# Antibody Fv mutations against an Azospirillum histidine kinase

Target, an Azospirillum histidine kinase (possibly a single domain): MILMSADNPAGRKLEDLLPQIAGEVEAKTLKIAADPRPVARRVAENNARIVKLLEEAETLQRASLEALASIGPDEGPLGAPRIGSAA

Starting Fv: VH: QVQLQQSAAELARPGASVKMSCKASGYTFTRHMMHWVKQRPGQGLEWIGYIIPDDGKTEYNQNFKDKTTLTADKSSSTAYMQLNSLTSEDSAVYYCARADHILRLDYWGQGTLVTVSA VL: DIVLTQSPASLAVSLGQRATISCRASESVSDEGMKFLNWFQQTPGQPPKLLIYGASELESGVPARFSGSGSGTDFSLNIHPMEEDDTAMYFCQQNLSTKFTFGGGTKLEIK

Co-folded model of the target and the binder:
């Protein structure tokens, strides 16, 4: 289990992981930036799209965090959930 | 937002050297190549070369190999271009431009005007 | 070096009409379906602005009246309908490798 939750309180926050993963993809892509071969250019194109998708995912996650902040403070993974328990 | 801020216009004498800067913000400086482009007044665009700030790797247009030196300072997120042995042919606007991972020159600085006169 | 030849050097187009700018490369800038030909717009006193990449892909924020086409050695930029803000210099550029070259430019103006 990777993500922080009540079942994994020592896990990682999604909003921290997404930019780290995007950064690693960018760094790998830079290492092939000067390779003119079609397969390298195709991989670089896919990686650029992957980075953009990860940025969009981060934006959505931060929007969710903002929405949760509007109803109460973050009490951490072992604290009371702000949504979902009494639907 | 990505921004490339270039240094002020230079006025120089023939035979001198100038060094201009391109300060990057709004992205991770070490994750992209920085390209440099020359434009003489009323003329087209001429590719000078690039630097990869992460490791200092450079590649130059053959026409600029003995004219220019590209460097970068990771701690200040700034790329530099030095022009040596200036002549009137070096009078131009010089742009820095970021390349993304598919080699698009997607963000450009505002340009630095170099004027070489006796 | 890959030489890019633009034509015409200058073009005047009436508002609302179609402008077409050609770029011919000295060798193919297409490889296995990928097209390494880009278009830039430059208004006076401004840096170049990326309009089209990959021969036909619009850069974010570029109006749909701009379009690109072509493959191999022959490429076109189309502007339809022509608007006053489109008065500028236009450059093609190849990025088949990191050794970029630019076309000589086409001056487009309202007539």
């Amino acid at each position: 289990m990777i993500l922080m939750s009540a079942d994994n309180p020592a896990g990682r926050k999604l909003e921290d992981l997404l930019p780290q993963i995007a950064g690693e993809v960018e760094a790998k892509t830079l290492k092939i930036a000067a390779d003119p071969r079609p397969v390298a250019r195709r991989v670089a194109e896919n990686n650029a799209r992957i980075v953009k998708l990860l940025e969009e995912a981060e934006t959505l996650q931060r929007a969710s965090l903002e929405a949760l902040a509007s109803i109460g403070p973050d009490e951490g993974p072992l604290g009371a959930p702000r949504i979902g328990s009494a639907a | 937002q990505v921004q490339l801020q270039q240094s002020a216009a230079e006025l120089a004498r023939p035979g001198a050297s100038v060094k201009m800067s391109c300060k990057a913000s709004g992205y991770t400086f070490t994750r992209h190549m920085m390209h440099w482009v020359k434009q003489r007044p009323g003329q087209g665009l001429e590719w000078i070369g690039y630097i990869i700030p992460d490791d200092g790797k450079t590649e130059y247009n053959q026409n600029f190999k003995d004219k220019t030196t590209l460097t970068a300072d990771k701690s200040s997120s700034t790329a530099y271009m030095q022009l040596n042995s200036l002549t009137s042919e070096d009078s131009a606007v010089y742009y820095c431009a970021r390349a993304d991972h598919i080699l698009r020159l997607d963000y450009w600085g505002q340009g630095t005007l170099v004027t070489v006169s006796a | 070096d890959i030489v890019l030849t633009q034509s015409p050097a200058s073009l005047a187009v009436s508002l609302g009409q179609r402008a077409t700018i050609s770029c011919r490369a000295s060798e193919s800038v297409s490889d296995e379906g990928m097209k390494f030909l880009n278009w830039f717009q430059q208004t006076p006193g401004q840096p170049p602005k990326l309009l089209i990449y990959g021969a036909s892909e619009l850069e974010s924020g570029v109006p749909a009246r701009f379009s690109g086409s072509g493959s191999g050695t022959d490429f076109s930029l189309n502007i339809h309908p022509m608007e006053e803000d489109d008065t500028a210099m236009y450059f093609c550029q190849q990025n088949l490798s990191t050794k970029f070259t630019f076309g000589g430019g086409t001056k487009l103006e309202i007539k």

The site comprised a target helix carrying G23, E26, T29 and L30, a loop from A33 to P36, and a second helix carrying P38, R41, R42, A44, E45, A48 and K52. Binder residues are marked HC (heavy chain) or LC (light chain) and numbered sequentially along each chain. Unmarked residues belong to the target.

All structures and outcomes here are predictions, with no measured affinities behind them. Each variant was built on and compared with the parent, the best design up to that point.

## HC R31E + LC D31E

HC R31, in CDR-H1, formed a salt bridge with E26 and a hydrogen bond to the G23 backbone. LC D31, in CDR-L1, lay against P38. The variant was far inferior by the score and could not be placed reliably on the target. An acid facing E26 probably turned attraction into repulsion, although the LC mutation may have contributed.

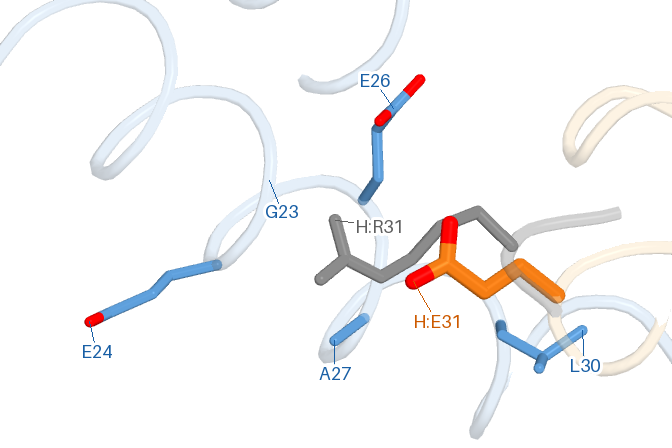
HC R31E near target G23, E26 and L30, with the old side chain gray, the new one orange and target residues blue. Only one of the repeated predictions is pictured each time, with dashes for its possible hydrogen bonds; the text counts only contacts that most of the models share.

## LC N95E

LC N95, in CDR-L3, hydrogen-bonded to R41 through its own backbone. Glutamate proved inferior by the score, and its binding mode was uncertain. The contacts do not explain this, since glutamate offers the same backbone groups.

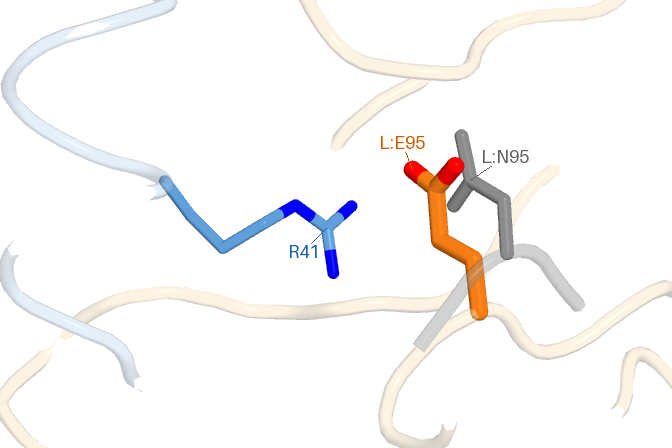
LC N95E beside target R41.

## LC N95W + LC T98F

Here LC N95, with its backbone bond to R41, was replaced along with LC T98, which rested on A34. The score marked the pair as far inferior, and no dependable pose emerged. Two large aromatics may have overfilled the space between CDR-L3 and the target.

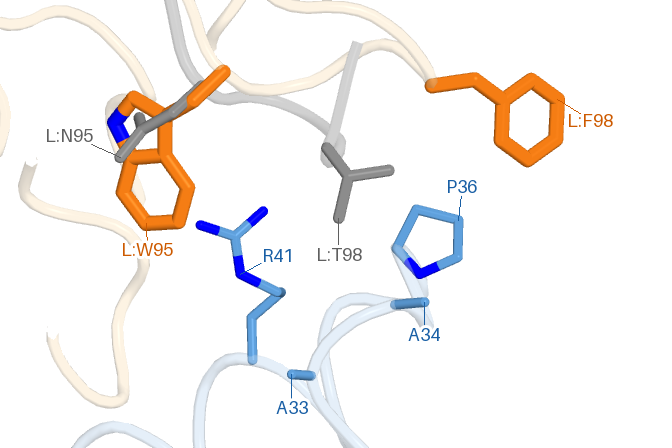
LC N95W + LC T98F laid onto the parent's pose, near target A34, P36 and R41.

## LC M34L + LC E59A

LC M34, in CDR-L1, touched P38, R41 and R42, while LC E59, in CDR-L2, had no consistent target contact. This variant was inferior by the score, with an unresolved pose. Branched leucine may follow the arginine side chains less well than flexible methionine, but an indirect effect of LC E59A is also possible.

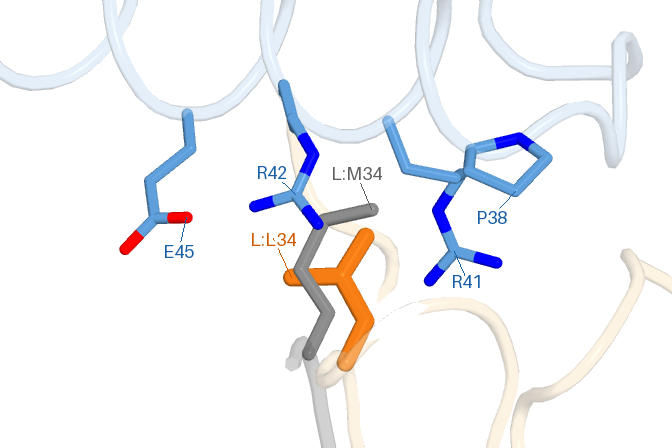
LC M34L among target P38, R41, R42 and E45.

## HC Y50L

HC Y50, in CDR-H2, only grazed A34. Leucine scored as inferior to the parent and left the placement in doubt. So light a contact hardly accounts for that, and the ring may instead support the neighboring binder loops.

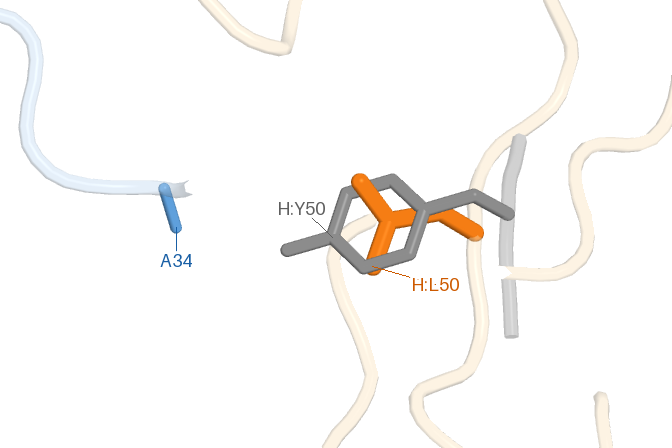
HC Y50L near target A34.

## HC R31I + HC L103Q

HC R31 engaged G23 and E26, and HC L103, in CDR-H3, leaned on R41. By the score, the result was far inferior. No trustworthy complex was predicted. Isoleucine cannot make the arginine's polar bonds, and glutamine put a polar group at a nonpolar contact, so either could have been costly.

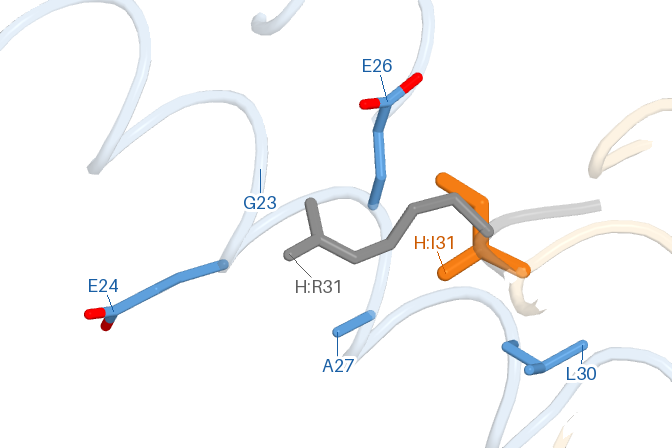
HC R31I near target G23, E26 and L30.

## HC L103V + LC E32G

HC L103 lay against R41. LC E32, in CDR-L1, touched P38 and made a backbone hydrogen bond to R42. The variant was superior by the score and became the parent.

HC V103 now met A44 and E45, while LC G32 just brushed R42. New contacts joined HC M33 to A33, HC K57 to A34 and HC H101 to A48. HC I102 lost E45, and LC M34 lost P38 and R41. Smaller residues may have let the Fv settle differently against the second helix, though neither mutation was tested alone.

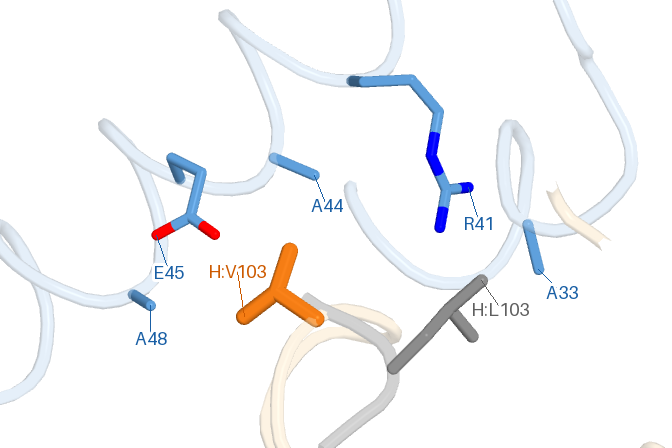
HC L103V near target R41, A44, E45 and A48.

## HC H101N

HC H101, in CDR-H3, spanned both helices, touching E26, T29, N47, A48 and V51. Asparagine came out superior by the score and was carried forward. It kept only E26 and T29, so a larger footprint was not the explanation. A compact polar side chain may fit between the helices with less strain than a ring.

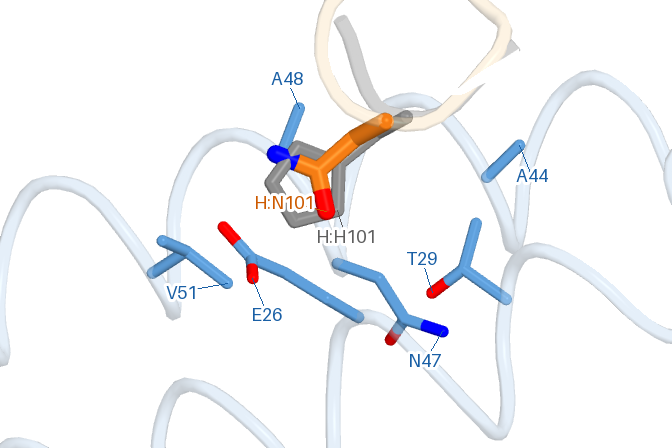
HC H101N among target E26, T29, N47, A48 and V51.

## HC R31M + HC V103F

In this parent, HC R31 bonded to the G23 backbone and touched E26 and A27, while HC V103 sat against A44 and E45. The double mutant was far inferior by the score and had no well-defined pose. Methionine keeps much of arginine's length without its charge or hydrogen-bond donors, and phenylalanine may have been too large for the spot by A44.

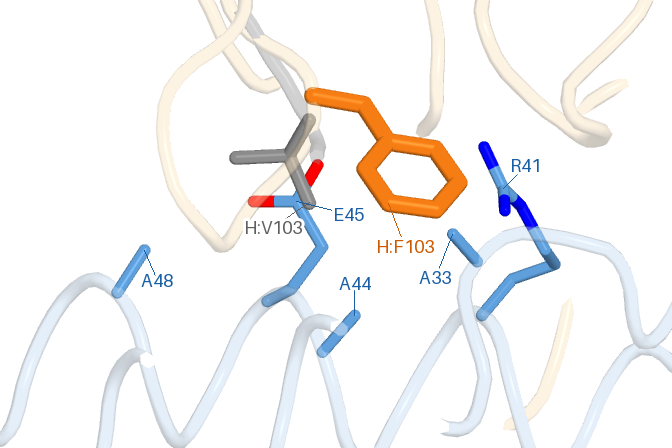
HC V103F laid onto the parent's pose, near target R41, A44, E45 and A48.

## HC I102W + LC G32V

HC I102, in CDR-H3, nestled among T29, L30, I32, A33 and A44, and LC G32 was at the fringe of R42. The score put this variant far inferior to the parent, and its docking was uncertain. Tryptophan probably exceeded a nonpolar hollow that isoleucine already filled. Valine may also have restricted a backbone that glycine left flexible.

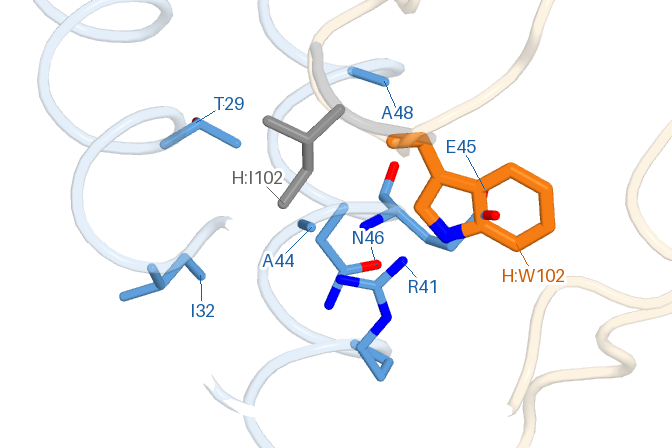
HC I102W laid onto the parent's pose, near target T29, I32 and A44.

## HC D54L + LC L96F

HC D54, in CDR-H2, made only a glancing contact with L30. LC L96, in CDR-L3, touched R41 and bonded to it through the backbone. Together the mutations were superior by the score, and both entered the parent.

LC F96 kept the backbone bond and now rested on P38. HC L54 remained marginal at L30, and HC M33 lost A33. An aromatic ring against proline is a plausible gain, as is removing a charge near L30, but their shares are unknown.

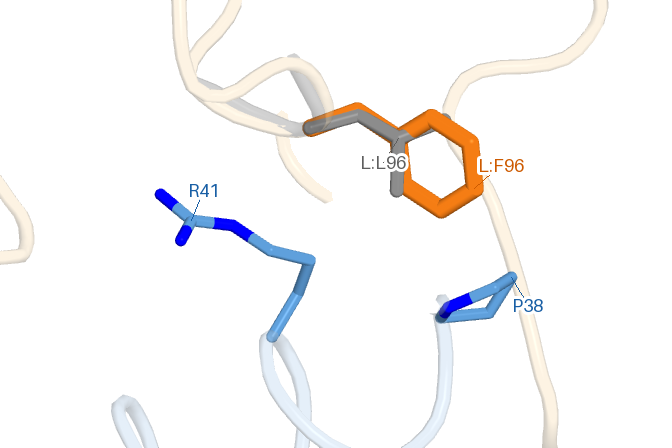
LC L96F beside target P38 and R41.

## LC D31E + LC F96V

LC D31 touched P38 and by now formed a salt bridge with R42. LC F96 covered P38 and held the backbone bond to R41. This combination scored as inferior.

LC E31 touched P38 and R42 without the salt bridge, and LC V96 scarcely reached R41. The heavy chain gained contacts at L30 and A33, but the parent's HC D100 salt bridge to K52 and HC N101 hydrogen bond to the E26 backbone disappeared. A longer acid and a missing ring may have shifted the whole Fv.

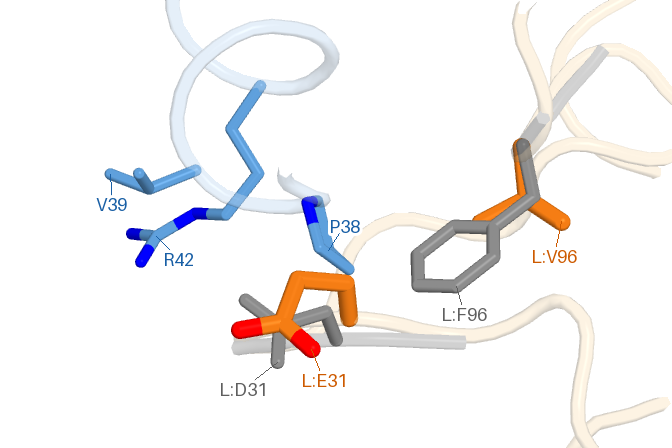
LC D31E + LC F96V near target P38, V39 and R42.

## HC I52R

HC I52, in CDR-H2, lightly touched L30 and A33. With arginine there, the design was inferior by the score. HC R52 nevertheless lay against L30 and hydrogen-bonded to its backbone, while HC M33 gained L30 and A33. The cost of burying a charge on this nonpolar patch may have outweighed those additions.

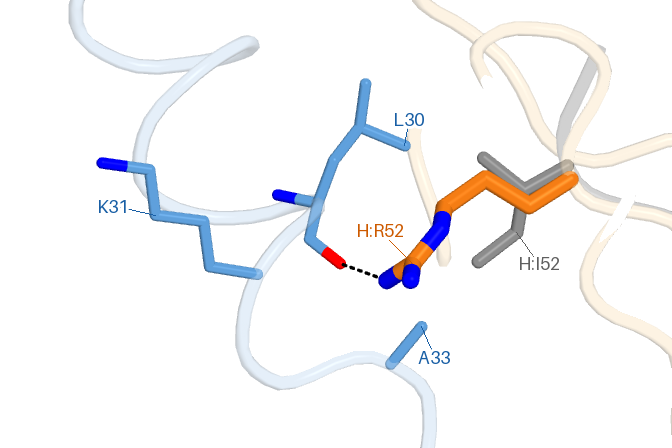
HC I52R near target L30, K31 and A33.

## LC N95T + LC T98I

LC N95 now hydrogen-bonded to E45, and LC T98 touched A34 and P36. The score rated their replacement far inferior.

LC T95 made a backbone bond to R41 but none to E45, and LC I98 traded P36 for R41. Despite new contacts at A33 and A48, HC R31 left E26 and HC N101 lost its bond to the E26 backbone. HC D100 lost its K52 salt bridge and sat close to the like-charged E26. The CDR-L3 changes apparently disturbed polar pairings across the interface.

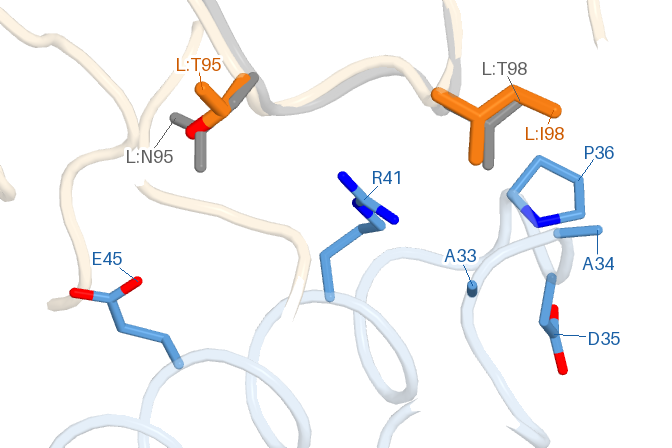
LC N95T + LC T98I near target A34, P36, R41 and E45.

## HC D100H + LC N95F

HC D100, in CDR-H3, paired with K52, and LC N95 bonded to E45. The variant was inferior to the parent by the score.

HC H100 hydrogen-bonded to E26 and touched V51, while LC F95 merely lay against E45. The heavy chain added contacts at E26, L30 and A33, but HC R104 lost its salt bridge to E45, HC N101 its E26 backbone bond and HC I102 its L30 contact. The new packing probably did not repay the loss of two salt bridges.

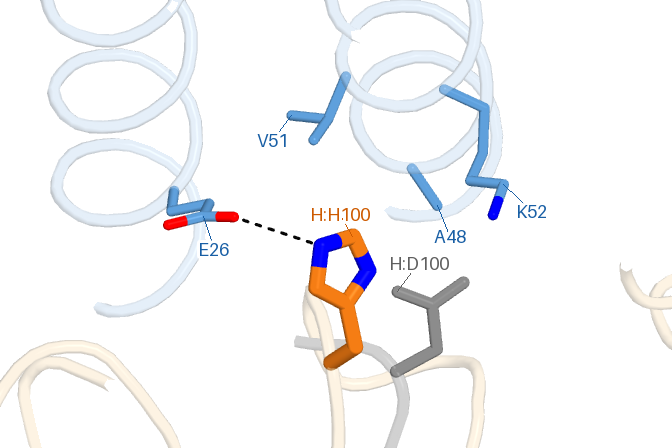
HC D100H near target E26, A48, V51 and K52.

## The final design

Final Fv: VH: QVQLQQSAAELARPGASVKMSCKASGYTFTRHMMHWVKQRPGQGLEWIGYIIPLDGKTEYNQNFKDKTTLTADKSSSTAYMQLNSLTSEDSAVYYCARADNIVRLDYWGQGTLVTVSA VL: DIVLTQSPASLAVSLGQRATISCRASESVSDGGMKFLNWFQQTPGQPPKLLIYGASELESGVPARFSGSGSGTDFSLNIHPMEEDDTAMYFCQQNFSTKFTFGGGTKLEIK

The best design carried HC D54L + HC H101N + HC L103V + LC E32G + LC L96F. It was far superior to the start by the score, and its interface was predicted with confidence, although HC R98 sat near the like-charged K52.

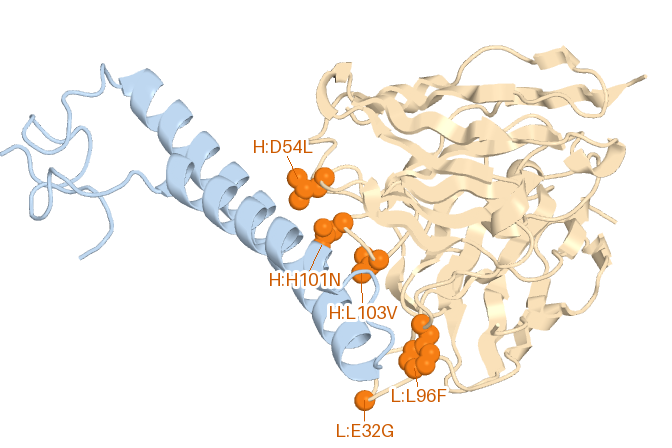
The final complex, with the target pale blue, the binder pale orange and side chains that differ from the start as orange spheres.

## What the predictions favor at this site

The predictions favor a compact CDR-H3 between the helices: asparagine at HC 101 by E26 and T29, isoleucine at HC 102 in the nonpolar hollow, and valine at HC 103 against A44, E45 and A48. Around it they favor complementary charges, with HC R31 near E26, HC D100 at K52, HC R104 at E45 and LC D31 at R42.

On the light chain, the favored pattern is phenylalanine at LC 96 against P38, asparagine at LC 95 bonding to E45, threonine at LC 98 by A34 and P36, and glycine at LC 32. LC M34 and LC F36 cover the second helix around R42 and E45.

The predictions argue against replacing HC R31 or LC N95, placing large aromatics at HC 102, HC 103 or LC 98, putting arginine at HC 52, and exchanging HC Y50 for leucine. Only HC Y50L, HC I52R, HC H101N and LC N95E were tested singly, so the other preferences are less certain.